The starting design was an antibody Fv set against a largely helical face of the NIF system FeS cluster assembly NifU C-terminal domain-containing protein. Every structure and binding outcome here came from a computational prediction, and none was measured in an experiment.

Target: MEEKINAALADVRQVLARDGGDIELVEVTGDNIARVRLMGHCAGCPGARMTLKGIVEQILQEAVPEIKGVEAVD

Starting design: VH: EVQLLESGGGLVQPGGSLRLSCAASGFTDFPLFMSWVRQAPGKGLEWVSSIRVISGNTYYADSVKGRFTISRDNSKNTLYLQMNSLRAEDTAVYYCARSSVDVDSGLKILYVWGQGTTVTVSS VL: QAVLTQPASLSASPGASASLTCTLRSGFNVGDYRIYWYQQKPGSPPQYLLRYYSDSEKQQGSGVPSRFSGSKDASANAGILLISGLQSEDEADYYCMIAQNFKRVFGGGTKLTVL

Predicted complex (target, then binder):
């Protein structure tokens, strides 16, 4: 599961890298929530975080349908 | 509003080739995936191929793998389907579809379909 | 490899409800999948209706009336599209779809007739 999630995040990393950002998978919870850490400039903007969360969720759910959602952790 | 327009369909003999195009316009979304979906006369929908817009990774149905190639021209926002070694069972209306995130909400998924282009493979 | 099975046809009266099923092949758990639903009228491309994962994780398509809703029947291993208050314009073909590994699988479709 984690290997598939990391491969799916490649698109997100490409987007974030344009602004000096990155994303990492921290863990997958027992109830299949992917916890991710956003790094760099845009990670701290509330509106950008909501849009990015939506993008990440859609990409992960297309790859690994059992993922129930995505949470950003600090 | 995002709009999709397919072109390149036509009549072709078995073993022949065609290239379909799908032009996207009206950019109000963040695109994630573009796909080709076909529908044979009187039949249901069959997924053919998808491309991840950002990374360029491609995926194919087993029925077309090795014969069809999906690609995208980033500068023209145009999706292509190169179809080689065509067979009678490839006869269908080919739809272009786009999956994206609504820019305004960031949470709502948008699914947009083109009007289709007809491919007929017969001798 | 996942397979989605839909009944070929269904009829219901105006004002009644229709329950369209989308059964996932044995060995796959419907609870793990988002079920996407599309409507197609004759001569037109498909249009997105909604997707359903759970009551807390679902999305209605833009402009899609609230009388269209999704659910799941775990005992039947099926996604469900419920259309309440049927209108004549609801007469159409309905397809379900799931995604996995960036690949997609459609059901065979159900032709809904409103009599």
């Amino acid at each position: 599961m984690e290997e598939k999630i990391n491969a799916a995040l490649a698109d997100v990393r490409q987007v974030l890298a344009r602004d000096g950002g990155d994303i990492e998978l921290v863990e997958v919870t027992g109830d299949n929530i992917a916890r991710v850490r956003l790094m760099g400039h845009c990670a701290g903007c509330p509106g950008a975080r909501m849009t990015l969360k939506g993008i990440v969720e859609q990409i992960l759910q297309e790859a690994v349908p059992e993922i129930k959602g995505v949470e950003a952790v600090d | 509003e995002v709009q999709l327009l397919e072109s390149g369909g036509g009549l072709v003999q078995p073993g022949g080739s065609l290239r379909l195009s799908c032009a996207a316009s009206g950019f109000t979304d963040f695109p994630l995936f573009m796909s080709w979906v076909r529908q044979a006369p009187g039949k249901g929908l069959e997924w053919v191929s998808s491309i991840r817009v950002i990374s360029g990774n491609t995926y194919y149905a087993d029925s077309v793998k090795g014969r069809f190639t999906i690609s995208r021209d980033n500068s023209k926002n145009t999706l292509y389907l190169q179809m080689n070694s065509l067979r009678a069972e490839d006869t269908a209306v080919y739809y272009c579809a786009r999956s994206s995130v609504d820019v305004d909400s960031g949470l709502k998924i948008l699914y947009v379909w083109g009007q289709g282009t007809t491919v007929t493979v017969s001798s | 490899q996942a397979v989605l099975t839909q009944p070929a046809s269904l009829s219901a009266s105006p004002g009644a409800s229709a329950s369209l099923t989308c059964t996932l092949r044995s060995g796959f758990n419907v609870g793990d999948y988002r079920i996407y639903w599309y409507q197609q009228k004759p001569g037109s491309p498909p249009q997105y209706l909604l997707r359903y994962y759970s009551d807390s994780e679902k999305q209605q398509g833009s402009g899609v009336p609230s009388r269209f809703s999704g659910s799941k029947d775990a005992s039947a291993n099926a996604g469900i599209l419920l259309i309440s208050g049927l209108q004549s314009e609801d007469e159409a073909d309905y397809y379900c779809m799931i995604a996995q590994n960036f690949k997609r699988v459609f059901g065979g479709g159900t032709k809904l007739t409103v009599l």

With each chain numbered sequentially, the heavy chain covered the target helices around Asp11 and from Ile55 to Glu62. The light chain also met target Gln58 and Glu62, then followed the loop from Pro65 to Lys68. Each step was compared with the reference, meaning the best design up to that point.

Step 1 combined light-chain A99M and F102R. Ala99 rested against target Glu62, while Phe102 lay among target Ala8, Ile59, Glu62 and Ala63. The variant was a far poorer predicted binder and could not be placed reliably. Crowding by methionine or a charge in a mostly nonpolar patch could each be responsible.

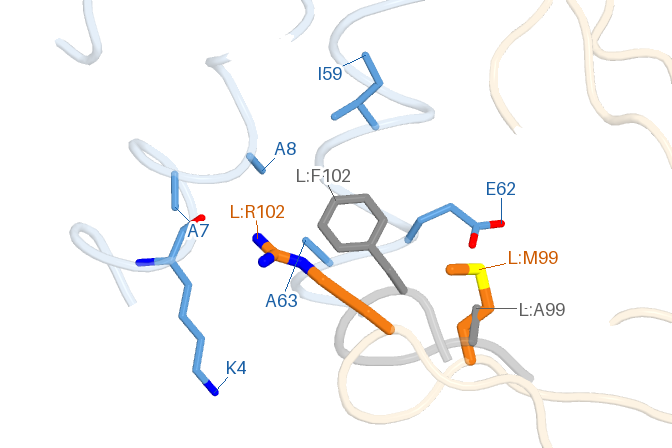
Light-chain A99M and F102R are overlaid on the earlier pose, with old side chains gray, new ones orange and target residues, including Ala8, Ile59 and Glu62, blue. The close-ups each come from a single predicted structure, whose polar contacts are dashed; the discussion ignores those that don't recur across predictions.

Step 2 paired heavy-chain I109S with light-chain Y53V, replacing residues that touched target Gln58 and Lys68, respectively. It underperformed in silico. No dependable pose emerged, though both smaller side chains may have given up useful packing.

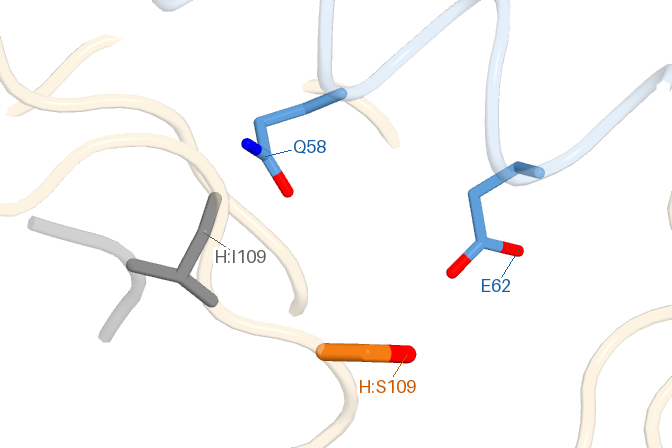
Heavy-chain I109S is overlaid on the earlier pose near target Gln58 and Glu62.

Step 3 made heavy-chain N57S in CDR-H2, where asparagine had no lasting target contact. This was a better predicted binder and became the reference. Serine made no lasting contact either, so the contacts did not explain the gain.

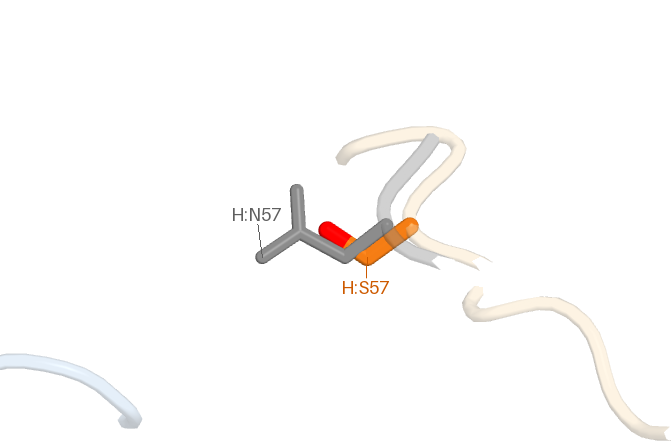
Heavy-chain N57S is shown with no target residue close enough to draw.

Step 4 tried heavy-chain R52Y. The arginine formed a salt bridge with target Asp11 and a hydrogen bond to the backbone of target Ala8. The edit was expected to reduce affinity sharply. Tyrosine only grazed target Asp11 and Glu62, and CDR-H1 lost contacts with target Ile55, Gln58 and Ile59, suggesting that the rigid ring fitted badly.

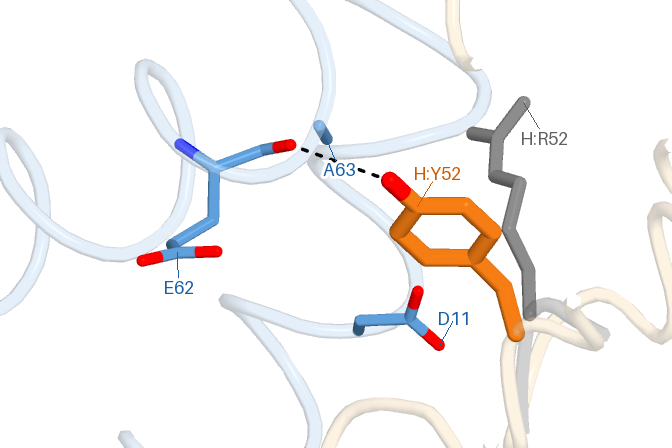
Heavy-chain R52Y appears near target Asp11, Glu62 and Ala63, with the old binder overlaid on the new pose.

Step 5 replaced that same Asp11-facing arginine through heavy-chain R52K. It was far inferior by the score. Lysine kept the salt bridge but not the bond to target Ala8, and some light-chain contacts with target Glu62, Ala63 and Glu66 disappeared. Positive charge alone was apparently insufficient.

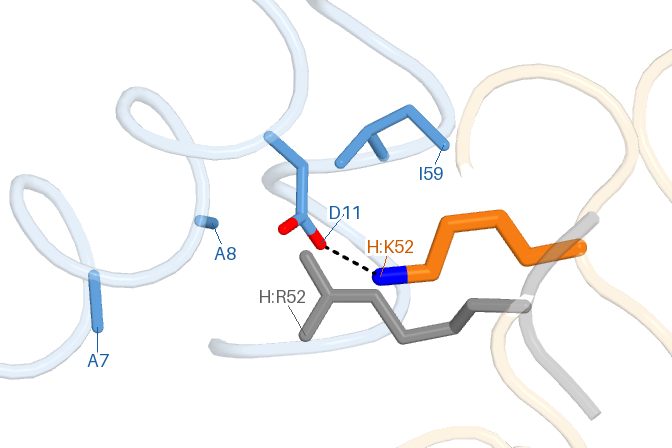
Heavy-chain R52K is shown with target Ala8, Asp11 and Ile59.

Step 6 introduced light-chain D32N in CDR-L1, where aspartate lay against target Glu66 and shared a backbone hydrogen bond with it. The variant outperformed the reference in silico and replaced it. Asparagine kept both contacts, and heavy-chain Phe33 picked up target Gln58. Removing a negative charge beside a glutamate may have helped in this setting.

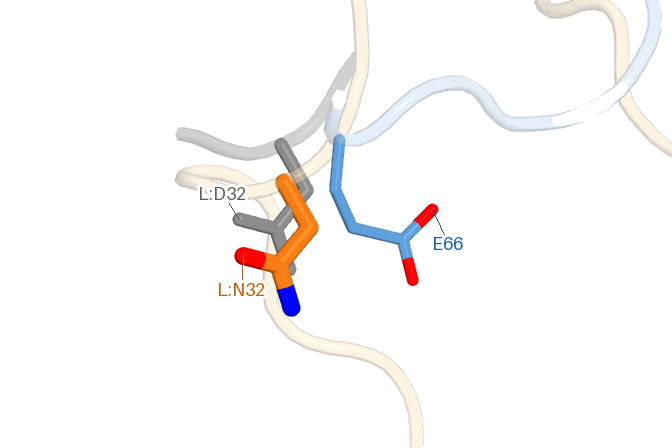
Light-chain D32N is shown beside target Glu66.

Step 7, light-chain R51I, changed a framework arginine that hydrogen-bonded to target Gln58. Predicted binding was much poorer, and the Fv found no reliable placement. Isoleucine probably lacked the reach and polarity that this position needed.

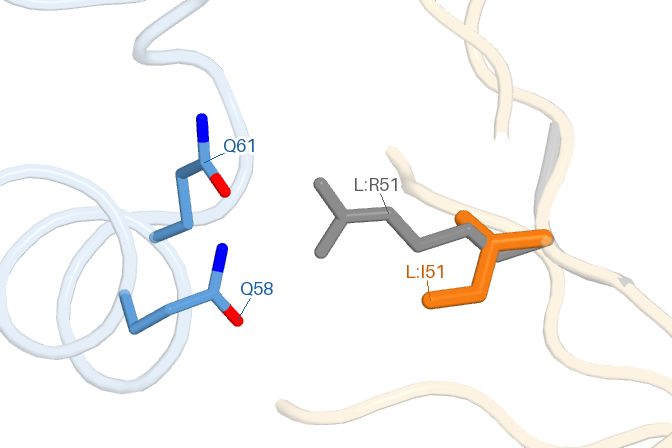
Light-chain R51I is overlaid on the earlier pose near target Gln58 and Gln61.

Step 8 joined heavy-chain R52L to light-chain Y53E. The arginine held target Ala8 and Asp11, while the tyrosine touched target Lys68 and bonded to the Glu66 backbone. The pair was expected to enhance affinity, and both edits were carried forward.

Leucine nestled against target Asp11 and Ile59, and glutamate formed a salt bridge with target Lys68. Heavy-chain Ser55 and Ser57 now engaged target Asp11, and the light-chain Gly31 backbone bonded to target Lys68, although heavy-chain Phe33 and Ile54 lost some packing. Leucine may have offered a compact fit that lysine and tyrosine could not, but the new charge pair might equally have supplied the gain.

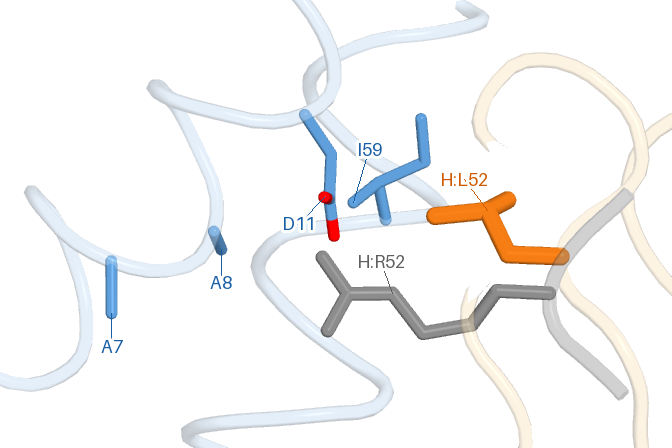
Heavy-chain R52L is shown with target Ala8, Asp11 and Ile59.

Step 9 made heavy-chain F30G and S55H, at residues touching target Ile55 and Asp11, respectively. The result was inferior by the score. Histidine kept target Asp11 and added a hydrogen bond to Gln14, but glycine made no steady contact, and heavy-chain Leu32 traded target Ile55 for Ile59. Uncovering Ile55 plausibly outweighed the new bond.

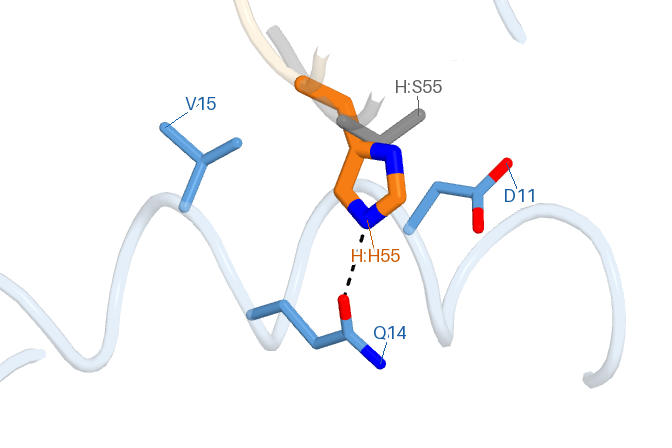
Heavy-chain S55H is shown with target Asp11, Gln14 and Val15.

Step 10 combined heavy-chain S57Y and light-chain Q100V. The serine hydrogen-bonded to target Asp11, and the glutamine leaned on target Pro65. This variant underperformed badly in silico. The Fv sat differently, with tyrosine against target Glu3, Lys4 and Ala7 and valine just brushing target Glu66. The bulky ring may have driven the shift, though neither edit was tested alone.

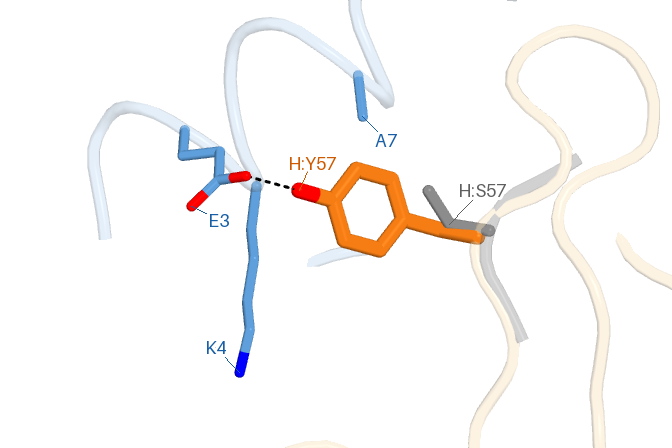
Heavy-chain S57Y appears near target Glu3, Lys4 and Ala7, with the old binder overlaid on the new pose.

Step 11 returned to the framework partner of target Gln58 with light-chain R51Y. It gave a poorer predicted binder. Tyrosine made no persistent contact, and light-chain Arg34 exchanged its hydrogen bonds to target Gln61 and Pro65 for one to Gln58. As with isoleucine, losing arginine's long polar reach seemed the likely cost.

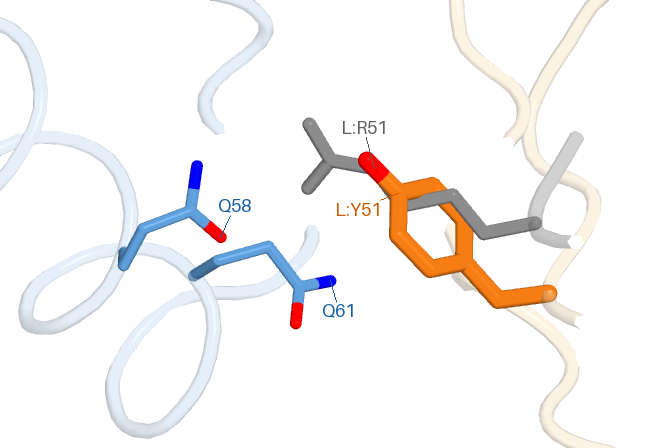
Light-chain R51Y is shown with target Gln58 and Gln61.

Step 12 was heavy-chain L52Y, at the leucine lying against target Asp11 and Ile59. A large drop in affinity was predicted. There was no trustworthy pose, but the result echoed step 4 and again suggested a poor fit for the ring.

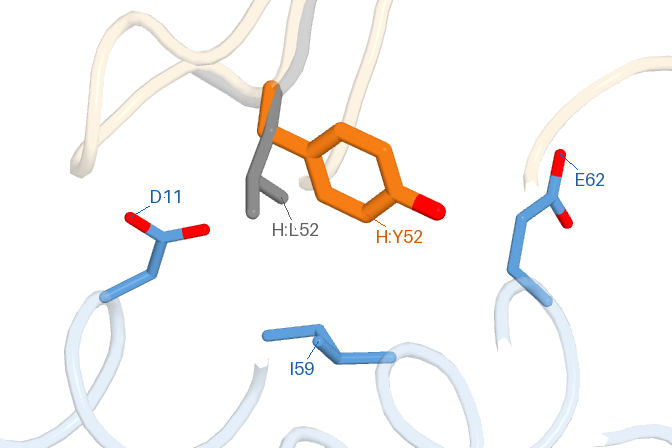
Heavy-chain L52Y is overlaid on the earlier pose near target Asp11, Ile59 and Glu62.

Step 13, light-chain N32D, restored aspartate where asparagine now only rested against target Glu66. It was about level by the score, so the reference kept asparagine. Aspartate retained the packing and added a backbone hydrogen bond to Glu66. The benefit seen in step 6 apparently depended on the surrounding sequence.

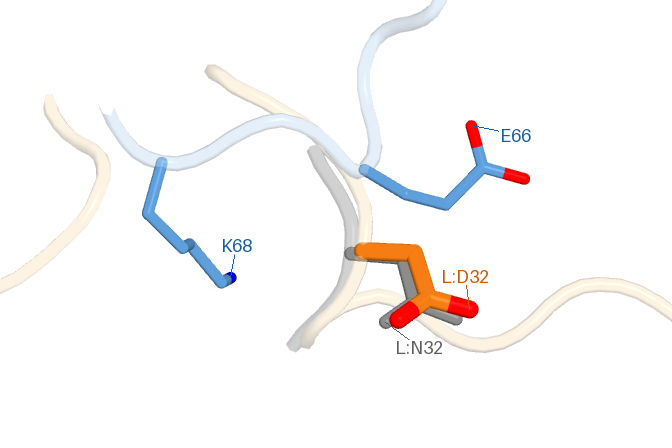
Light-chain N32D is shown with target Glu66 and Lys68.

Step 14 paired heavy-chain F30Y with light-chain R34A. The phenylalanine covered target Ile55, while the arginine hydrogen-bonded to target Gln61 and the backbones of Pro65 and Ile67. The pair was far inferior by the score. Tyrosine kept target Ile55 and added Thr51, whereas alanine held nothing, making the missing arginine the likelier cause.

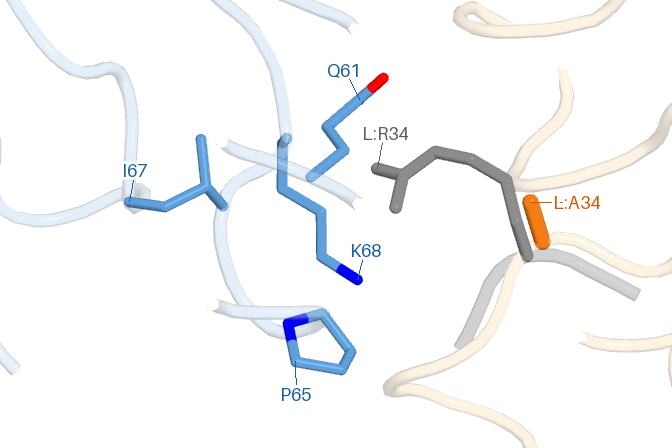
Light-chain R34A is shown with target Gln61, Pro65, Ile67 and Lys68.

Step 15 made heavy-chain S55N, where serine sat against target Asp11. The edit was expected to reduce affinity. Asparagine only skimmed target Asp11 and Val15, so perhaps the smaller serine settled more easily against this helix.

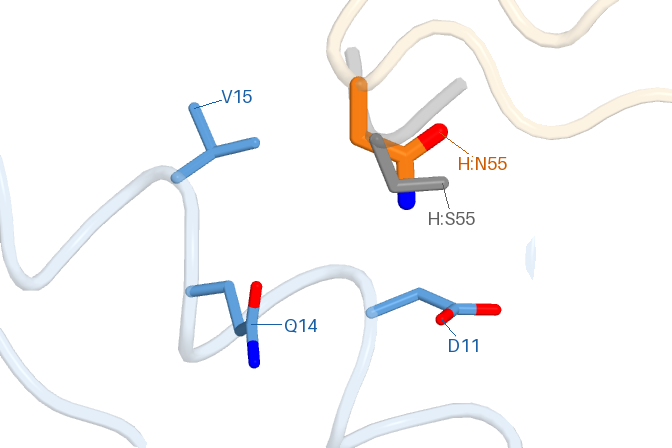
Heavy-chain S55N is shown with target Asp11, Gln14 and Val15.

Step 16 combined light-chain Y33V and R34Y, changing the tyrosine on target Pro65 and the arginine bonded to target Gln61, Pro65 and Ile67. It underperformed by a wide margin in silico. Valine still touched Pro65 and the new tyrosine touched Gln61, but the arginine's hydrogen bonds were gone. New bonds from heavy-chain Tyr59 to target Asp11 and from the light-chain Asn32 backbone to target Glu66 apparently could not compensate.

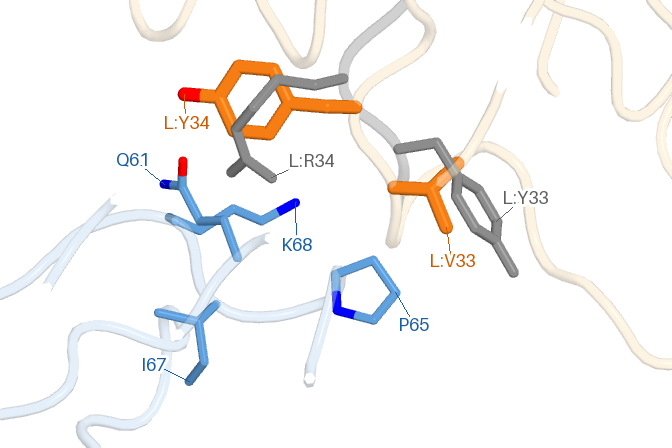
Light-chain Y33V and R34Y are shown with target Gln61, Pro65, Ile67 and Lys68.

The best design overall came from step 8 and carried heavy-chain R52L and N57S with light-chain D32N and Y53E. It was a far better predicted binder than the start, with a confidently modelled interface.

Final design: VH: EVQLLESGGGLVQPGGSLRLSCAASGFTDFPLFMSWVRQAPGKGLEWVSSILVISGSTYYADSVKGRFTISRDNSKNTLYLQMNSLRAEDTAVYYCARSSVDVDSGLKILYVWGQGTTVTVSS VL: QAVLTQPASLSASPGASASLTCTLRSGFNVGNYRIYWYQQKPGSPPQYLLRYESDSEKQQGSGVPSRFSGSKDASANAGILLISGLQSEDEADYYCMIAQNFKRVFGGGTKLTVL

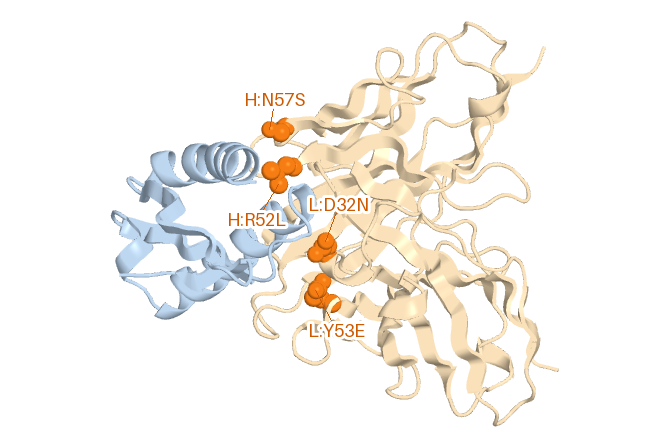
The final complex shows the target in pale blue and the binder in pale orange, with side chains that differ from the start as orange spheres.

On the light chain, the predictions favored long hydrogen-bond donors: Arg51 for target Gln58, and Arg34 for target Gln61 and the following loop backbone. They also favored designs with acidic light-chain Glu53 opposite target Lys68, and with small Ala99 and aromatic Phe102 around target Glu62. Of these, only Arg51 was tested alone. Light-chain Asn101 and Arg104 also held target Glu62 but were never varied, while light-chain position 32 ultimately accepted asparagine or aspartate.

On the heavy chain, the favored arrangement put an aromatic ring at position 30 over target Ile55, leucine at 52 against target Asp11 and Ile59, and small serines at 55 and 57 beside Asp11. The predictions argued against tyrosine or lysine at heavy-chain 52, larger side chains at those serines, and giving up light-chain Arg34 or Arg51.